Researcher: The target is an adenylate kinase family enzyme from Bacillaceae, possibly one domain of it.

Target sequence: MMASTLLLMTACENKEQADSLSLASNSKQIVFFSDEEEYEEEISYYNAIIELKKEYPEEIKNMKVLTASEVEEYYNTFRVNHCPAILVYYHNHVIVQIQGDAETRDIINPIANALSRN

Starting minibinder: SGMTMEEIIAELYRLSSKYIELNRRAHEIIDILRDRPGELSEEARRALERELAETRAEAQVYANAFFKLPQ

Predicted complex (target, then binder):
């Protein structure tokens, strides 16, 4: 039962830490967590970011990039425990997240779906 | 300054490709220095350490350019 409590982050906690990062709450914000030690896993993420720029140029232009050293600081806001990672933040919540080893298509599709929803 | 979307996309693929190539080389050097320290002459070790520093610095240049994502 202890693992279940990690899923109960509140909107107030997310808003406070998101404000320190200057994350917008009214528009969808992409955040990418980069780790040069995981460069092989990052290949798929770079390719996904490039492809997403074709259809979502403003969202990619406004993407925030954080390093692995910054992940521990923002763990409670984002629940990122492995780099590389990419997520979409909207209305004070993480609405989609991919982390670790993933194929480019499996990064593009969930992110694009999240960016296209109202 | 006036790049088309196609030119931007091509540049992003070039930047990421260079970044990956440089990180692969840096990790090869790290593996050599960590795993076989007694098998290198002092001159060879210093040359590899210098190459590693240069390679890491260049990789950071490409990473910075990629993540600033020109519009």
């Amino acid at each position: 039962m202890m693992a279940s409590t990690l899923l109960l982050m509140t909107a107030c906690e997310n808003k406070e830490q998101a404000d320190s990062l200057s994350l917008a709450s009214n528009s969808k914000q992409i955040v990418f967590f980069s780790d040069e030690e995981e460069y092989e896993e990052e290949i798929s993420y770079y390719n996904a970011i490039i492809e997403l720029k074709k259809e979502y140029p403003e969202e990619i232009k406004n993407m925030k990039v954080l390093t692995a050293s910054e992940v521990e600081e923002y763990y409670n806001t984002f629940r990122v425990n492995h780099c590389p990672a990419i997520l979409v933040y909207y209305h004070n919540h993480v609405i989609v997240q991919i982390q670790g080893d993933a194929e480019t298509r499996d990064i593009i599709n969930p992110i694009a779906n999240a960016l296209s929803r109202n | 300054s006036g790049m088309t979307m196609e030119e931007i996309i091509a540049e992003l693929y070039r930047l990421s490709s260079k970044y990956i190539e440089l990180n692969r080389r840096a990790h090869e050097i790290i593996d050599i220095l960590r795993d076989r320290p007694g098998e290198l002459s002092e001159e060879a070790r210093r040359a590899l350490e210098r190459e590693l520093a240069e390679t890491r610095a260049e990789a950071q240049v490409y990473a910075n350019a990629f993540f600033k994502l020109p519009q």

Where is the site?

Modeller: Two binder helices lie against a mostly helical surface. The target's Tyr39, Ile43, Tyr46, Ile49 and Ile50 form a hydrophobic strip, bordered by Glu36, Glu37, Glu42, Glu51, Lys53 and Lys54. All structures and binding effects here are computed, not measured.

Researcher: What does Q71Y do, at the binder's tail?

Modeller: It is predicted to weaken binding sharply. Gln71 has no steady target contact, and the tyrosine variant cannot be placed reliably, so contacts don't explain the loss.

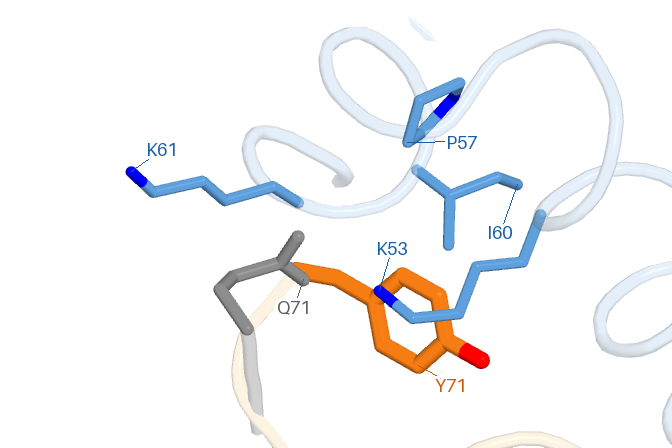
Q71Y overlaid on the parent pose, old side chain gray and new orange, with target Lys53, Pro57, Ile60 and Lys61 in blue. Throughout, dashed lines are the polar contacts of just the one model drawn; some don't hold up in repeat predictions, and the text doesn't count them.

Researcher: And I20F, in the first helix?

Modeller: The modelled interaction gets much stronger. Ile20 touches only target Ile43, whereas Phe20 also reaches Tyr39, Glu42 and Tyr46, probably because a ring covers more of the strip. Binder Tyr19 gains a hydrogen bond to target Glu42, while binder His27 loses one to Glu37. This becomes the parent sequence.

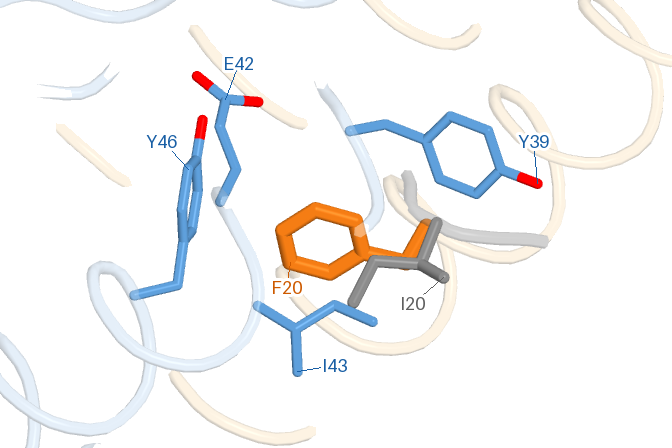
I20F among target Tyr39, Glu42, Ile43 and Tyr46.

Researcher: What about M5Q/Y13A, in the same helix?

Modeller: That pair comes out far behind in the prediction, with no dependable placement. Met5 only grazes target Lys53 and Pro57, while Tyr13 rests on Ile50 and hydrogen-bonds to Glu51. Losing the tyrosine may matter more, but neither mutation is isolated.

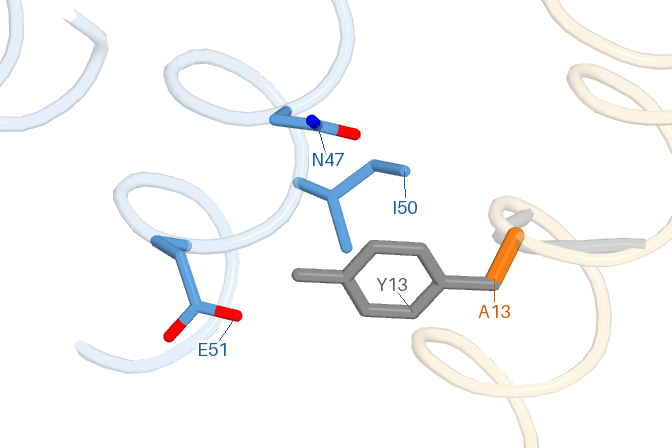
Y13A overlaid near target Asn47, Ile50 and Glu51.

Researcher: How does Y13R fare?

Modeller: It is far less likely to bind, by the model. Arginine could in principle replace tyrosine's hydrogen bond to target Glu51 with a salt bridge, but no trustworthy arrangement emerges.

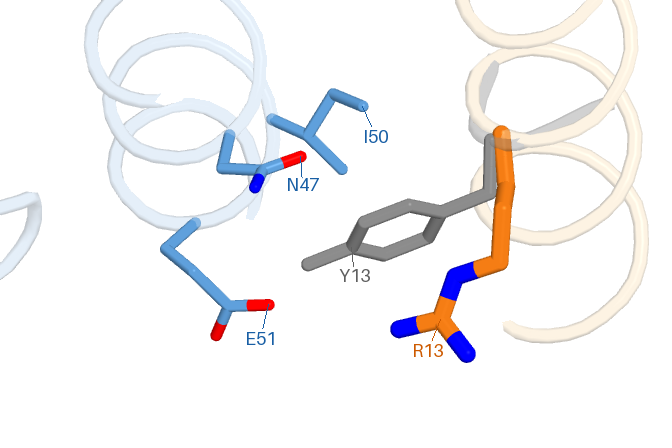
Y13R overlaid near target Asn47, Ile50 and Glu51.

Researcher: And S16A, a turn along?

Modeller: It is predicted to impair binding severely. Ser16 lies against target Tyr46, and removing just its hydroxyl leaves the pose uncertain. That contact doesn't account for so large an effect.

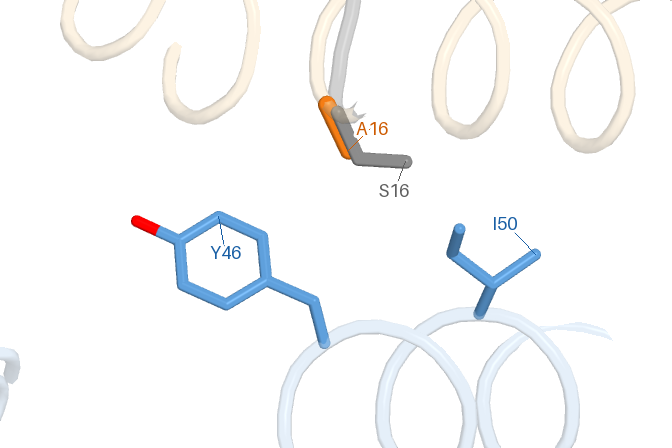
S16A overlaid beside target Tyr46 and Ile50.

Researcher: What about R56S, in the second helix?

Modeller: The modelled interaction gets much weaker, with no settled pose. Arg56 forms a salt bridge with target Glu37, which short, neutral serine presumably cannot replace.

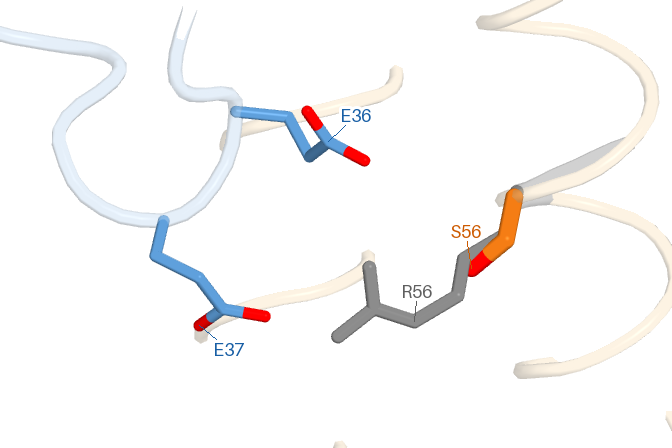
R56S overlaid near target Glu36 and Glu37.

Researcher: Back on the first helix, N23Q?

Modeller: It falls far behind in the prediction. Asn23 sits against target Tyr39. Glutamine's extra methylene may misplace the amide, though the variant's structure is too uncertain to tell.

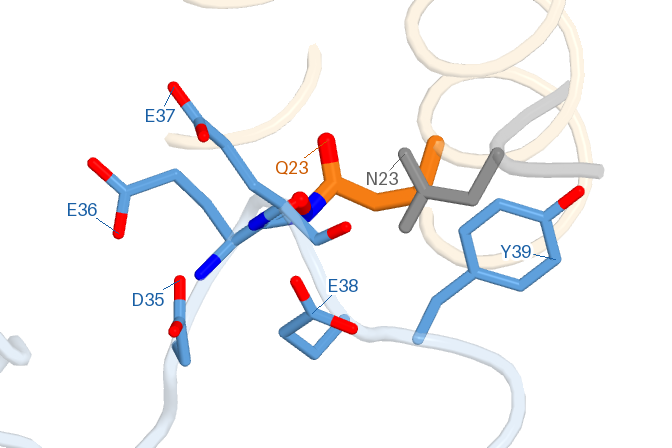
N23Q beside target residues Asp35 through Tyr39.

Researcher: What happens with Y13R/F20I?

Modeller: The pair is predicted to weaken binding. Arg13 keeps tyrosine's contact with target Ile50 and forms a salt bridge with Glu51, but sits near the positive Lys54. Ile20 keeps only target Ile43. The setback is smaller than with Y13R alone, which the contacts don't explain.

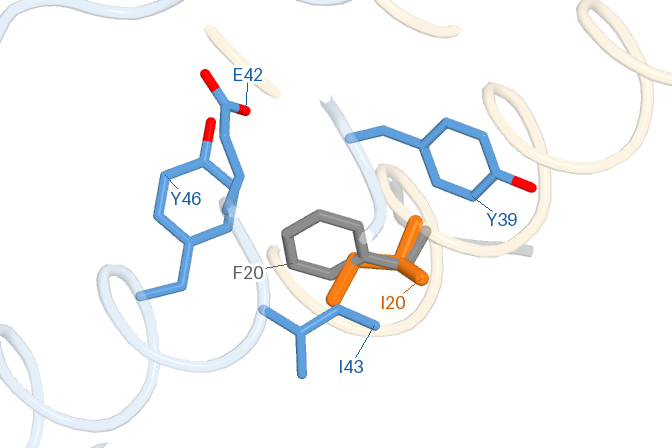
F20I among target Tyr39, Glu42, Ile43 and Tyr46.

Researcher: And S16L/H27W, both on the first helix?

Modeller: By the model, this variant is much less likely to bind. Ser16 touches target Tyr46, while His27 touches Tyr39 and Glu37 and hydrogen-bonds to the latter's backbone. Either bulkier replacement might crowd the interface, but their placement is unresolved.

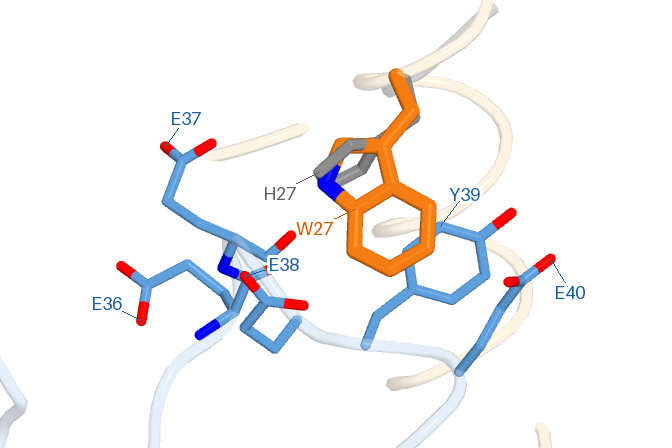
H27W overlaid beside target residues Glu36 through Glu40.

Researcher: How about Y13R/Y19K?

Modeller: It is predicted to improve binding and becomes the parent sequence, retaining Phe20. Arg13 again touches target Ile50 and pairs with Glu51, close to Lys54. Lys19 keeps the packing against target Tyr46 and turns the hydrogen bond with Glu42 into a salt bridge. Binder Leu12 gains contact with target Lys53, and binder Asn23 a hydrogen bond to Glu36. Compared with the Y13R round, Lys19 makes the difference, perhaps by anchoring the helix to that acidic edge.

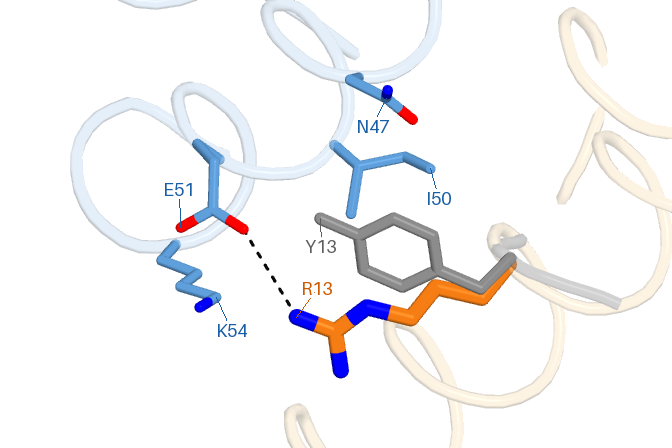
Y13R near target Asn47, Ile50, Glu51 and Lys54.

Researcher: What does F66V do, in the second helix?

Modeller: The modelled interaction weakens greatly, and no clear pose remains. Phe66 covers target Tyr46, Ile49 and Ile50. Valine is hydrophobic too, but probably too small to span them.

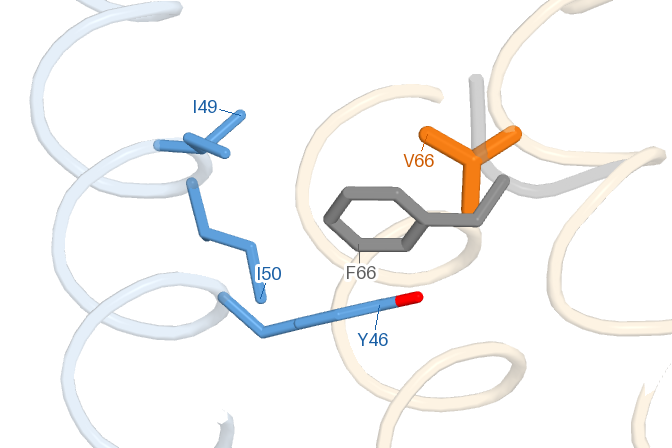
F66V overlaid against target Tyr46, Ile49 and Ile50.

Researcher: And L12K/A63G, one mutation in each helix?

Modeller: They come out far behind in the prediction, without a reliable fit. Leu12 packs against target Ile50 and Lys53, while Ala63 just brushes Tyr46. Lysine could repel target Lys53, and glycine could loosen the binder's helix, so either may be responsible.

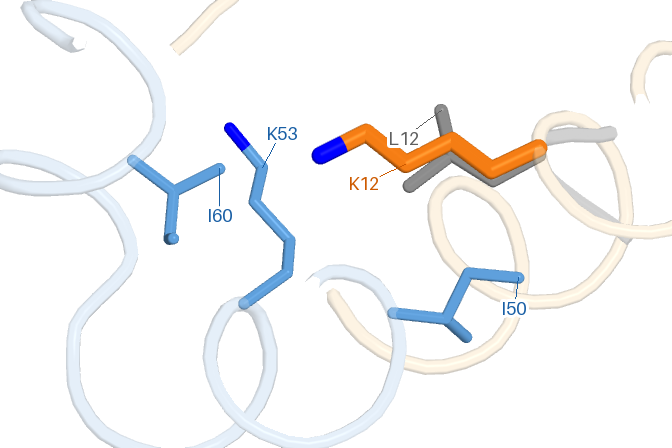
L12K overlaid near target Ile50, Lys53 and Ile60.

Researcher: What about F20E/Q71R?

Modeller: Binding is predicted to suffer badly, and the new contacts are uncertain. Glutamate puts charge where Phe20 meets a largely hydrophobic patch, a plausible cost. However, Gln71, whose backbone now hydrogen-bonds to target Lys53, changes too.

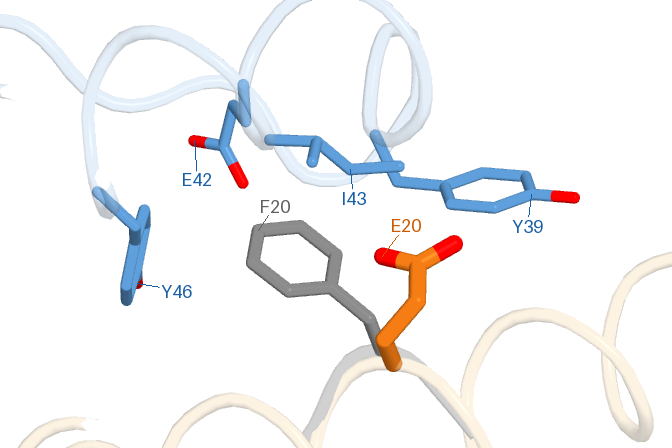
F20E overlaid among target Tyr39, Glu42, Ile43 and Tyr46.

Researcher: And R24Y/F66Y, across the two helices?

Modeller: The model finds binding far less likely and offers no firm pose. Arg24 lies against target Tyr39, and Phe66 against the strip's other end. A buried hydroxyl at binder position 66 could be costly, but its effect can't be separated from R24Y.

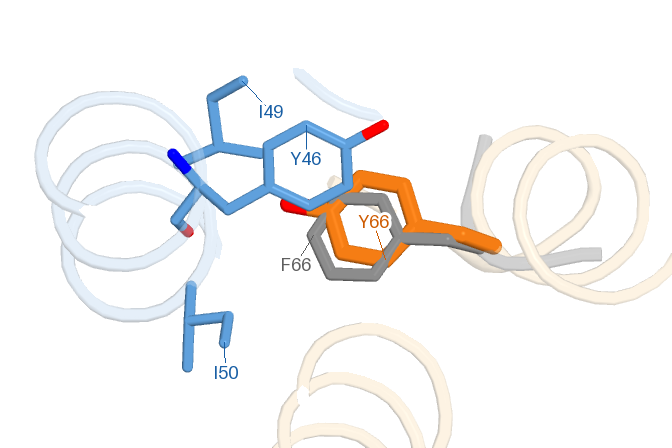
F66Y overlaid against target Tyr46, Ile49 and Ile50.

Researcher: What does F20I do alone?

Modeller: It is predicted to weaken binding greatly. Ile20 holds target Ile43 but gives up Tyr39, Glu42 and Tyr46, suggesting that the ring's reach matters. Binder Ser16 gains contact with target Tyr46, but binder Met5 and Asn23 lose their links to Lys53 and Glu36, respectively.

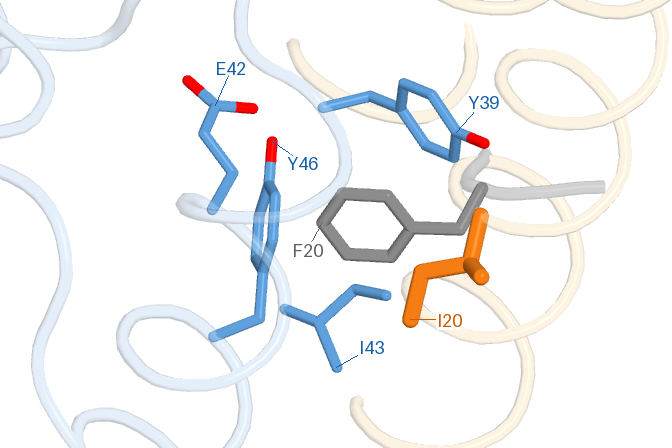
F20I among target Tyr39, Glu42, Ile43 and Tyr46.

Researcher: How does R24K fare?

Modeller: It comes out about level in the prediction, so the parent sequence stays. Lysine lies against target Tyr39 as arginine does, probably through a similar hydrocarbon stem. Binder Asn23 loses its hydrogen bond to target Glu36 at no evident cost.

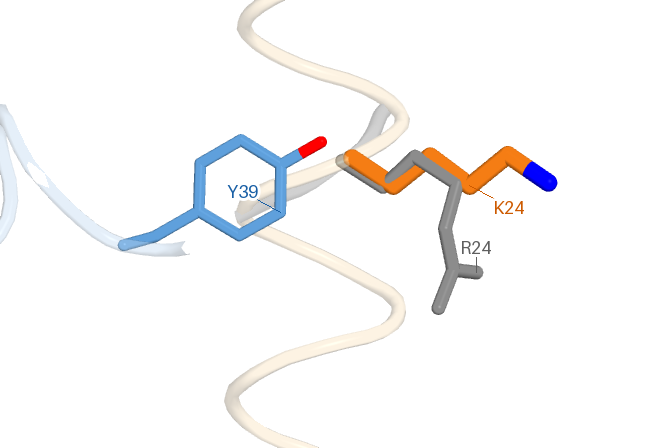
R24K beside target Tyr39.

Researcher: And I8Y, early in the first helix?

Modeller: Predicted binding is essentially unchanged, and the mutation isn't kept. Tyr8 preserves isoleucine's packing against target Lys53 and adds a hydrogen bond to it. Losses may offset that: binder Met5 and Leu12 leave that lysine, and Asn23 lets go of target Glu36.

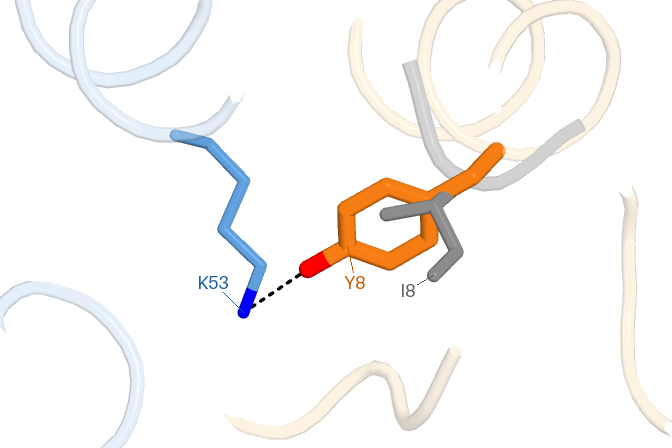
I8Y beside target Lys53.

Researcher: What about H27E/F66N?

Modeller: The modelled interaction gets far weaker, with no credible placement. Glutamate replaces the ring lying on target Tyr39 with negative charge near an acidic loop. Asparagine replaces Phe66's hydrophobic cover with a small polar group. Either could hurt.

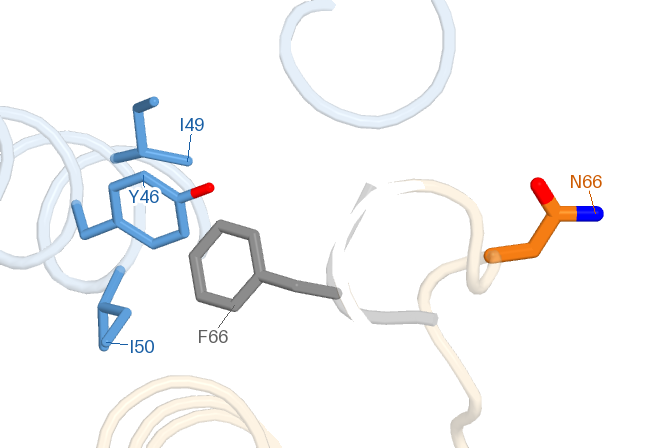
F66N overlaid against target Tyr46, Ile49 and Ile50.

Researcher: And H27Q?

Modeller: It is predicted to impair binding heavily, leaving the pose unresolved. His27 rests against target Tyr39, and flexible glutamine may be a poor substitute for its flat ring.

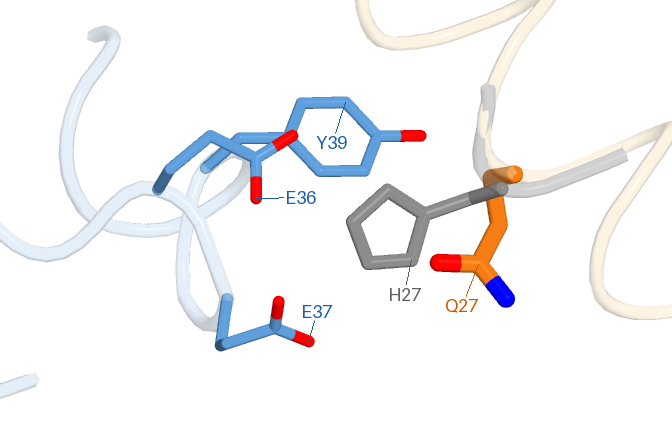
H27Q overlaid near target Glu36, Glu37 and Tyr39.

Researcher: Which design is best overall?

Modeller: The one carrying Y13R/Y19K/I20F, which comes out far ahead of the start in the prediction and has a confidently modelled interface.

Its sequence: SGMTMEEIIAELRRLSSKKFELNRRAHEIIDILRDRPGELSEEARRALERELAETRAEAQVYANAFFKLPQ

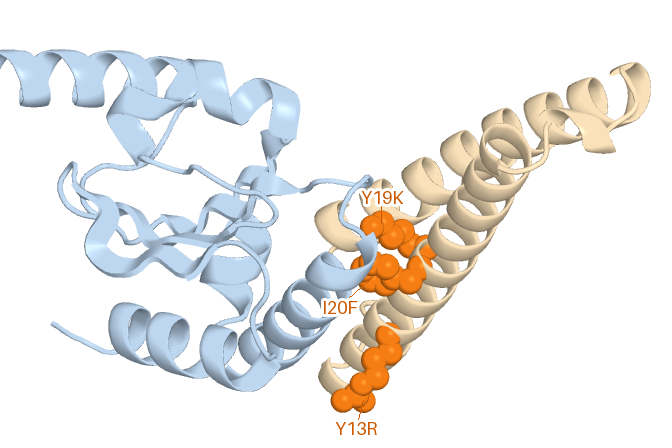
The final complex, target pale blue and binder pale orange, with side chains that differ from the start as orange spheres.

Researcher: So what does this target want from a binder?

Modeller: The predictions favor broad aromatic cover of the hydrophobic strip: Phe20 across target Tyr39, Ile43 and Tyr46, and Phe66 across Tyr46, Ile49 and Ile50. Binder Ile9, Leu12 and Phe67 extend the packing, though no round isolates them.

At the edges, they favor long, positive side chains, with Lys19 and Arg13 together facing target Glu42 and Glu51. Around target Tyr39, they favor keeping binder Asn23 and His27, with arginine or lysine at position 24. Binder position 8 accepts isoleucine or tyrosine.

They argue against shrinking Phe20 or Phe66 in this design, introducing Arg13 without Lys19, or putting tyrosine at the tail. Polar replacements at binder positions 12, 20 and 66 look risky, though that evidence comes from paired mutations. Binder Ser16 and Arg56 also seem worth keeping: neither has a steady contact in the final complex, yet replacing either in an earlier parent sequence is predicted to weaken binding sharply.